# Mutating a nanobody against an ArnR1-like winged helix-turn-helix protein

A tyrosine stands on a helix of the target, an ArnR1-like winged helix-turn-helix domain-containing protein, with hydrophobic residues nearby and an acidic stretch beyond. All structures and outcomes here are computed, not measured.

Target: MAEDEIKSKGIVFYVLCRLHELCIAMPELASTSDEIAPKIDLPKEQTLEALYKLESESLITTIEVEGKKKFYLTSKGILAACSVFT

Starting nanobody: QVQLVESGGGLVQPGGSLRLSCAASGSISNILLWGWYRQAPGEQRESVASMMISGSTHYADSVKGRFTISRDNAKNTVALQMNSLKPEDTAVYYCHAIALVRRRFDNYWGQGTQVTVSS

In silico complex, binder last:
């Protein structure tokens, strides 16, 4: 039933699922957009746009490490990733 | 099982134009994003252009104003019109697609087509 919603928001959901697959779900594994983009085969601009959208929905959070913004999944984000296709 | 096949590469003089095409097999549906990447010898593969299912496009700064991505949803094809070509555009160009297939996101890559810009 979520298939039409997945298509309309598809790339945001794609990034969500790929962060979960990569286990980017704790501060120690937090990653910059430049590190994430090549791992998920998505251009940098689309990756960053999706990350900001996920952050605006509290599905990921950011920390700043040495002037760089790094991202990882929140608990809400992990649950959302697990339920994208349920 | 699913193939992306690029065509339209070749040798062209600086200032010239080429049009790349990429066709997907009929087993790909629900393309969320089309992309073109390129890789020169000794370099990392880089994004050149992309188009989301919404029609929104993005281009690398080095190609803005010279390259145009377009698609034909009925035929599951994407094209890259490359104008005002420079020697720096010499690379193997790869077609890329992200699709939703049976409750899974799939990445597809073509085999690449050579573009050479040289006098």
């Amino acid at each position: 039933m979520a298939e039409d919603e997945i298509k309309s928001k598809g790339i945001v959901f794609y990034v969500l699922c790929r962060l979960h697959e990569l286990c980017i779900a704790m501060p120690e594994l937090a990653s910059t957009s430049d590190e994430i983009a090549p791992k998920i085969d998505l251009p940098k601009e689309q990756t960053l746009e999706a990350l900001y959208k996920l952050e605006s929905e509290s599905l990921i959070t950011t920390i700043e490490v040495e002037g760089k913004k790094k991202f990882y999944l929140t608990s809400k984000g992990i649950l959302a990733a697990c339920s994208v296709f349920t | 099982q699913v193939q992306l096949v690029e065509s339209g590469g070749g040798l062209v003089q600086p200032g010239g134009s080429l049009r790349l095409s990429c066709a997907a097999s009929g087993s790909i549906s629900n393309i969320l994003l089309w992309g073109w990447y390129r890789q020169a010898p000794g370099e990392q593969r880089e994004s050149v252009a992309s188009m989301m299912i919404s029609g929104s496009t993005h281009y690398a700064d080095s190609v803005k104003g010279r390259f145009t991505i377009s698609r034909d949803n009925a035929k599951n094809t994407v094209a890259l019109q490359m104008n005002s070509l420079k020697p720096e555009d010499t690379a193997v160009y790869y077609c890329h697609a992200i699709a939703l297939v049976r409750r899974r996101f799939d990445n597809y890559w073509g085999q690449g087509t050579q573009v050479t810009v040289s006098s």

Numbering is sequential along each chain, without an antibody scheme. Each round mutates the baseline, the best nanobody so far. CDR1, CDR2 and CDR3 are its binding loops.

## Round 1: F to Y at position 105

What does an added hydroxyl do in CDR3?

Prediction: The variant is predicted to bind far worse. Binder F105 packs against target F13, Y14 and F85, whereas tyrosine yields no reliable pose. This greasy patch may have no room or partner for a hydroxyl.

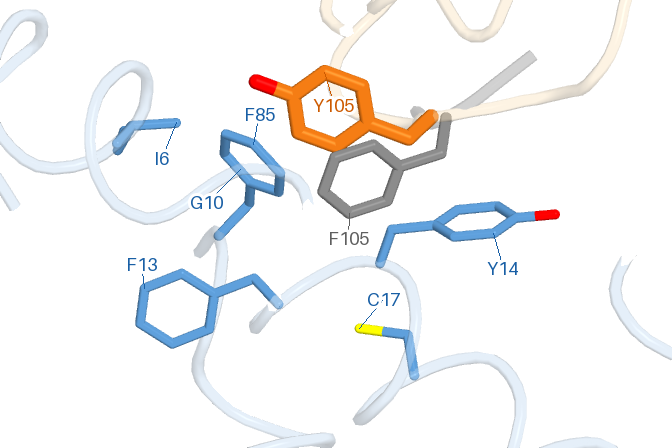
F to Y at position 105 near target F13, Y14 and F85, with the old side chain gray, the new orange and the target blue. Dashes in these pictures mark polar contacts in a single prediction; a bond that most other predictions lack is treated as absent in the text.

## Round 2: H to F at position 58

How does a nonpolar ring fare in CDR2?

Prediction: It performs about the same in silico, so the baseline stays. Both rings touch target E45 and Q46. Phenylalanine gives up histidine's hydrogen bonds to Q46 and E49 but reaches P43, perhaps an even trade.

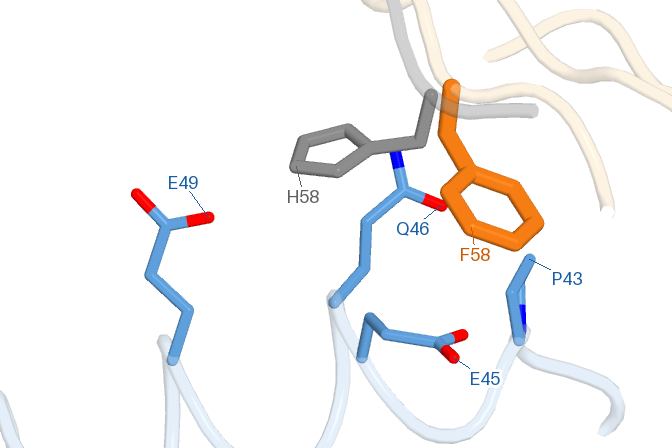
H to F at position 58, with target P43, E45, Q46 and E49.

## Round 3: L to Y at position 32, L to W at 100, R to K at 103, F to M at 105

What follows from reshaping CDR1 and CDR3 together?

Prediction: The calculation strongly disfavors the set. Originally, binder L32 touches target G10 and I11, L100 touches I6, and all three CDR3 residues meet F85. The variant has no dependable pose, so the contacts cannot identify a culprit.

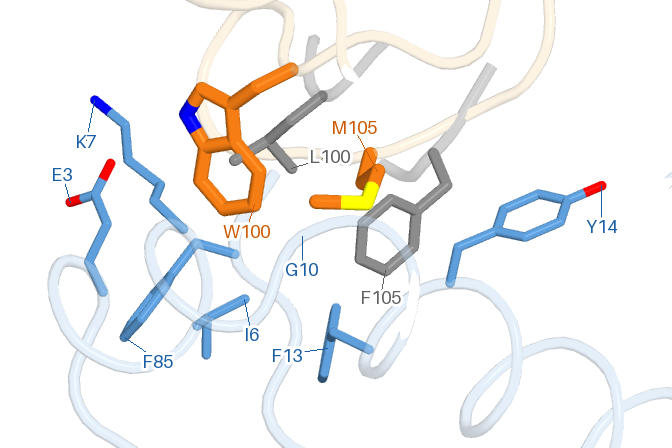
F to M at position 105 and L to W at 100, with target I6, F13, Y14 and F85.

## Round 4: H to R at position 58

What about a long, positive side chain here?

Prediction: It underperforms badly in silico. The nanobody docks differently: residue 58 leaves target E45, Q46 and E49 to lie against F13 and C17 and hydrogen-bond to the A81 backbone. Nearby acids evidently do not guarantee a salt bridge.

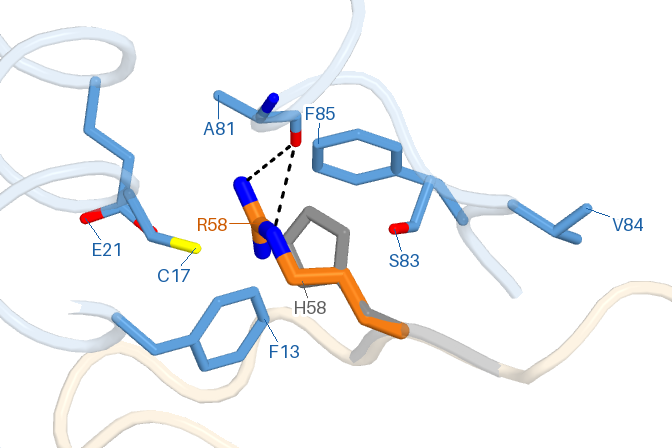
H to R at position 58, with the old binder laid onto the new pose, near target F13, C17 and A81.

## Round 5: L to M at position 100, F to M at 105

How do two methionines fare in CDR3?

Prediction: Much worse binding is predicted. The original pair covers target I6, F13, Y14 and F85, but the methionines give no trustworthy pose. Being hydrophobic may not suffice without the right shape.

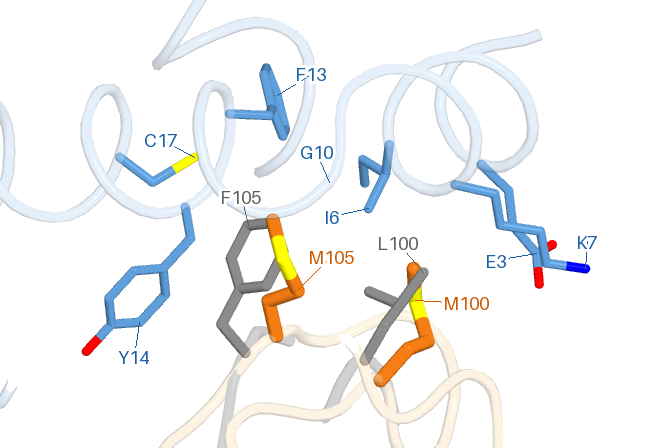
F to M at position 105 and L to M at 100, with target I6, F13 and Y14.

## Round 6: L to I at position 32, L to F at 33, M to S at 52, F to I at 105

What happens when bulk is redistributed across the loops?

Prediction: The set is heavily disfavored by the calculation. Binder I32 trades target I11 for K7, while F33 adds L42, P43 and Q46. However, S52 loses I11 and Q46, I105 loses F85, and binder H96 stops packing on target D41. These losses may outweigh the gains.

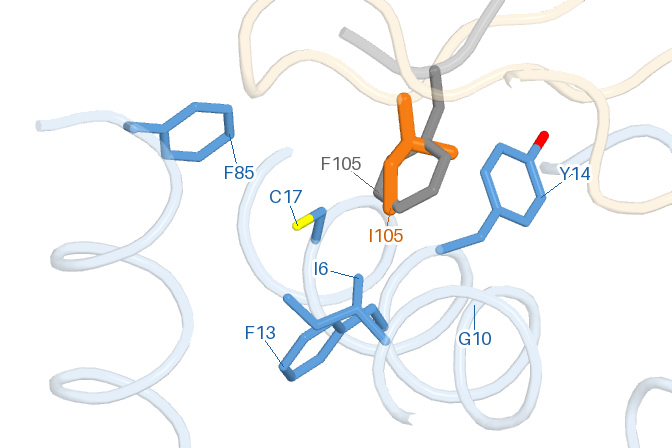
F to I at position 105, with target F13, Y14 and F85.

## Round 7: N to S at position 30, L to G at 32, I to L at 98, R to L at 103

How does a smaller CDR1 pair with leucines in CDR3?

Prediction: This design is predicted to bind worse. Binder S30 settles against target K7 and L98 adds I11 to its Y14 contact, but G32 loses G10 and only grazes I11. Binder L103 moves from target F85 to E3 and I6, and L100 also leaves F85. Thinner coverage of these hydrophobic surfaces may be the cost.

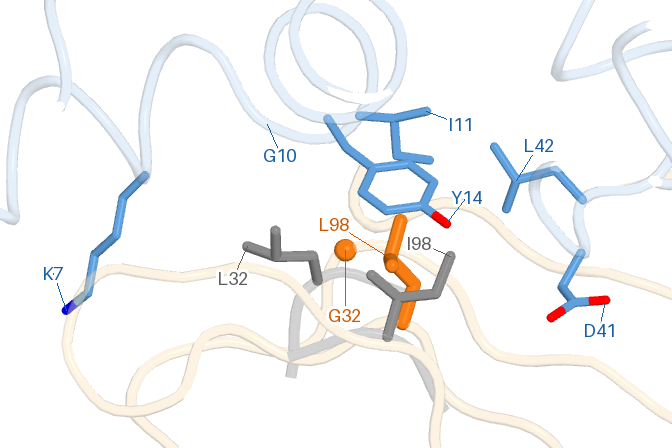
I to L at position 98 and L to G at 32, with target G10, I11 and Y14.

## Round 8: S to D at position 54, S to R at 56

What do two charges do in CDR2?

Prediction: The pair outperforms the baseline in silico and is carried forward. Neither serine holds a steady contact. Binder R56 forms a salt bridge with target E49, despite the like charge of target K53 nearby, while D54 merely brushes K7. The bridge plausibly helps, though neither mutation is tested alone.

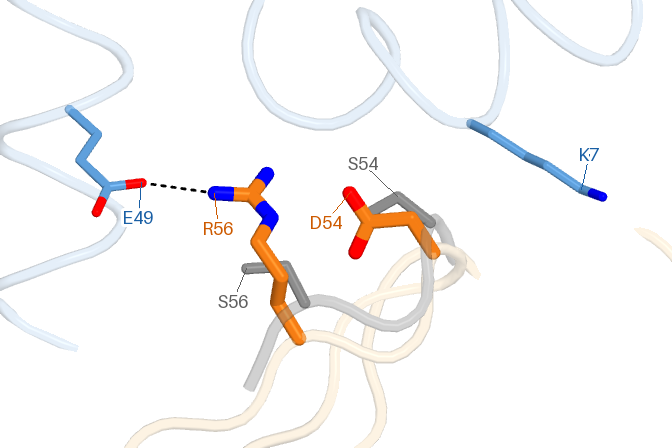
S to R at position 56 and S to D at 54, with target K7 and E49.

## Round 9: L to K at position 33, D to E at 54

What about a lysine in CDR1 and a longer acid in CDR2?

Prediction: The calculation disfavors them. Binder K33 swaps packing on target I11 for a hydrogen bond to the D41 backbone, and E54 grazes Q46 instead of K7. Binder R56 gains a salt bridge to target E45, but S50 loses its bond to Q46. The new polar contacts apparently fail to repay the losses.

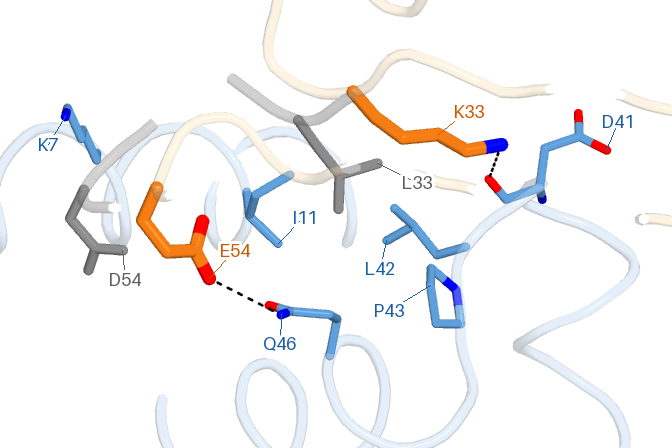
L to K at position 33 and D to E at 54, with target K7, I11, D41 and Q46.

## Round 10: L to I at position 100

Does moving a side-chain branch matter in CDR3?

Prediction: Isoleucine is predicted to bind better and joins the baseline. By this stage, binder L100 has no stable contact. I100 packs against target I6 and F85, and binder F105 gains target V84. Branching nearer the backbone may seat the loop more snugly.

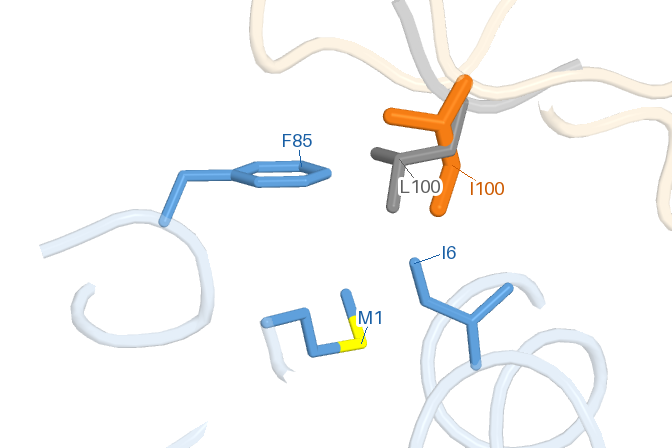
L to I at position 100, with target I6 and F85.

## Round 11: N to D at position 30, S to Q at 50, I to L at 98, R to H at 104

How do these changes across all three loops combine?

Prediction: They underperform by a wide margin in silico. Binder D30 loosens its contact with target I6, and Q50 touches P43 in place of serine's hydrogen bond to Q46. L98 keeps target Y14, and residue 104 still skims F85. Binder S47, H96 and F105 also lose packing, suggesting a widespread disturbance.

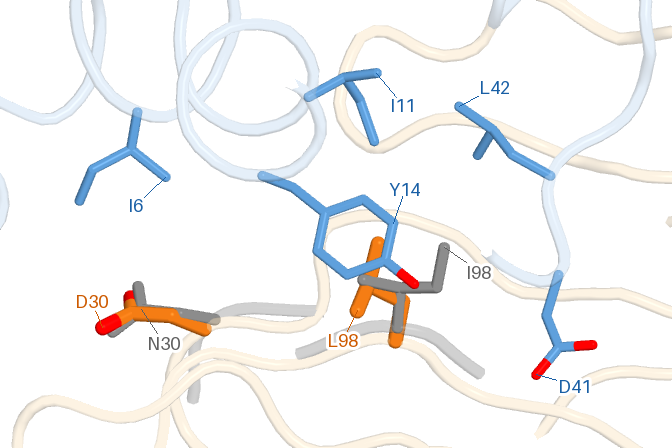
I to L at position 98 and N to D at 30, with target I6 and Y14.

## Round 12: H to F at position 58

How does this mutation fare on the current baseline?

Prediction: Computed binding is essentially unchanged, and it is not kept. Binder H58 now touches only target E45. Phenylalanine adds Q46, apparently too little to matter.

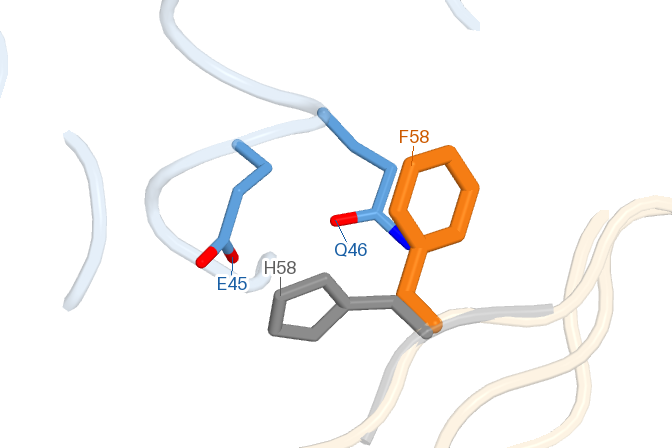
H to F at position 58, with target E45 and Q46.

## Round 13: L to Q at position 33, S to R at 50, I to Y at 100, R to S at 103

What happens with a new polar side chain at each site?

Prediction: The variant is predicted to bind far worse. In the baseline, binder L33 covers target I11, S50 bonds to Q46, I100 packs on I6 and F85, and R103 bonds to the F85 backbone. No credible pose emerges after mutation, leaving the cause unresolved.

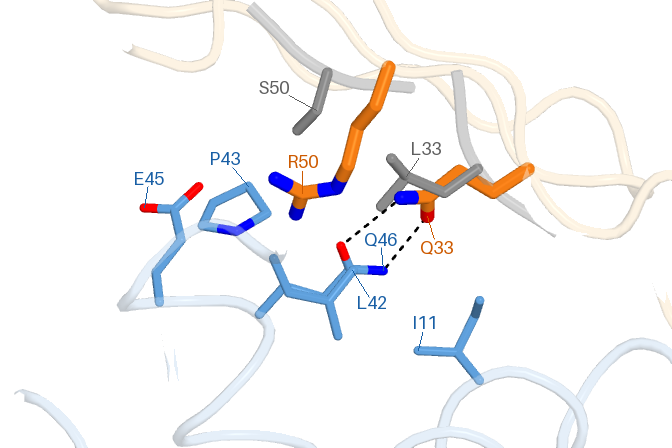
L to Q at position 33 and S to R at 50, with target I11 and Q46.

## Round 14: L to N at position 33, M to I at 52

What do an amide in CDR1 and a branch in CDR2 do?

Prediction: The calculation finds little difference, and the baseline stands. Both positions give up firm packing on target I11: N33 only brushes I11, L42 and Q46, while I52 retains Q46. New packing between binder S50 and target P43 may compensate.

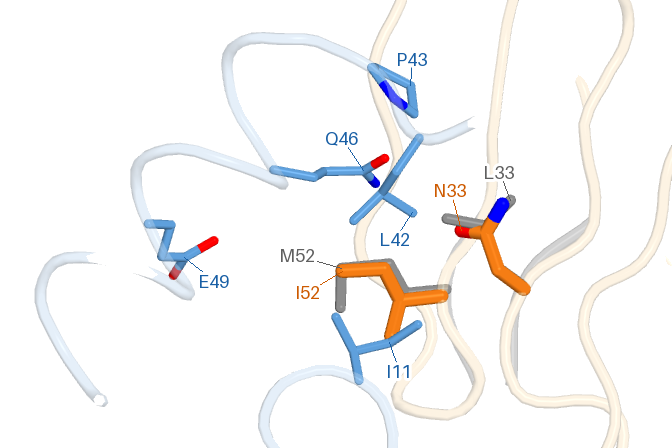
L to N at position 33 and M to I at 52, with target I11, L42 and Q46.

## Round 15: L to E at position 33, I to V at 53, H to Y at 58, R to K at 103

How does an acid in CDR1 fare alongside three milder swaps?

Prediction: The combination is strongly disfavored by the calculation. Binder E33 and V53 slacken their contacts with target I11 and K7, respectively. Y58 adds target P43, but K103 loses arginine's hydrogen bond to the F85 backbone. A charge beside hydrophobic I11 may contribute.

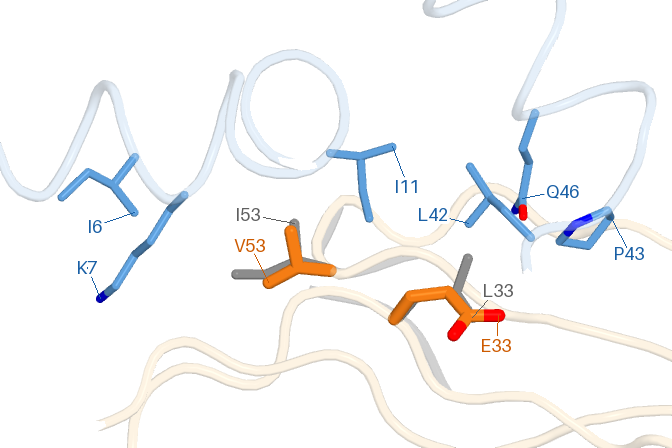
L to E at position 33 and I to V at 53, with target K7, I11 and L42.

## Round 16: N to I at position 30, L to I at 32, L to N at 33, H to F at 58

What follows from remodelling CDR1 along with position 58?

Prediction: This set outperforms the baseline in silico and replaces it. Binder I30 and I32 keep their predecessors' contacts with target I6, G10 and I11. N33 retains I11 and adds a hydrogen bond to Q46, while F58 extends from E45 to P43 and Q46. Framework residue Y37 also engages target D41 and the L42 backbone. F58 alone makes no computed difference, so the gain presumably needs the CDR1 changes.

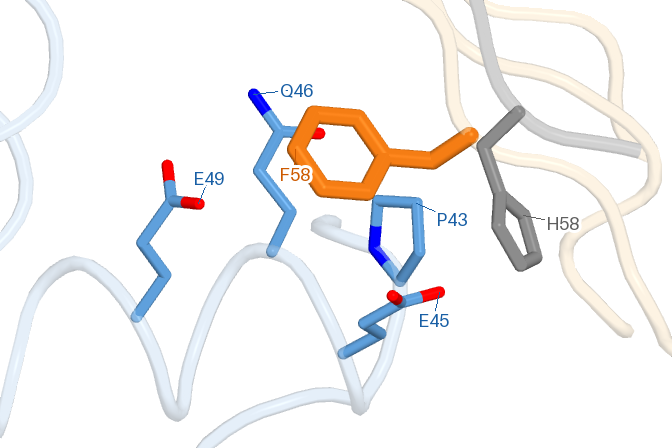
H to F at position 58, with target P43, E45 and Q46.

## The resulting design

The best design combines the mutations of rounds 8, 10 and 16. It is predicted to bind far better than the start, with a confidently modelled interface.

Final nanobody: QVQLVESGGGLVQPGGSLRLSCAASGSISIIINWGWYRQAPGEQRESVASMMIDGRTFYADSVKGRFTISRDNAKNTVALQMNSLKPEDTAVYYCHAIAIVRRRFDNYWGQGTQVTVSS

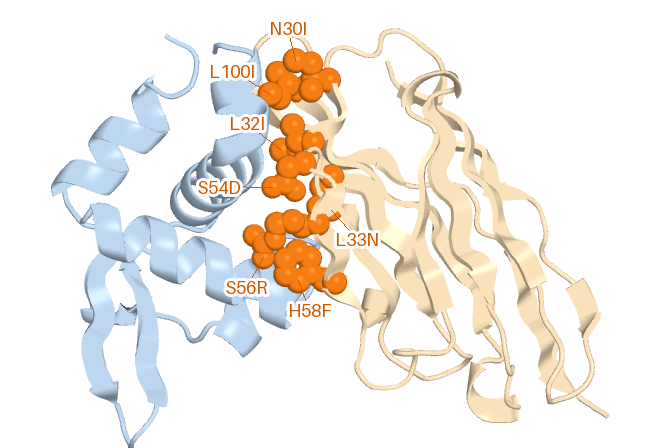
The whole final complex, with the target pale blue, the binder pale orange and side chains that differ from the start as orange spheres.

## What this target wants

The predictions favor close hydrophobic packing from CDR3: phenylalanine at binder position 105 against target F13, Y14, C17 and F85, and isoleucine at 100 against I6 and F85. Binder I98 and N107 hold target Y14 by packing and a hydrogen bond, and R103 rests on F85. Binder I30, I32 and M52 cover target I6, G10 and I11.

On the polar side, the favored design offers neutral hydrogen-bonding groups at binder 33 and 50 for target Q46, and arginine at 56 for E49. Histidine or phenylalanine suits binder 58, while Y37, H96 and W109 surround target D41.

The calculations argue most directly against tyrosine at binder 105 and arginine at 58. Other replacements of F105, charges at 33, leucine at 98 and replacements of R103 appear only in disfavored combinations, so those warnings are less certain.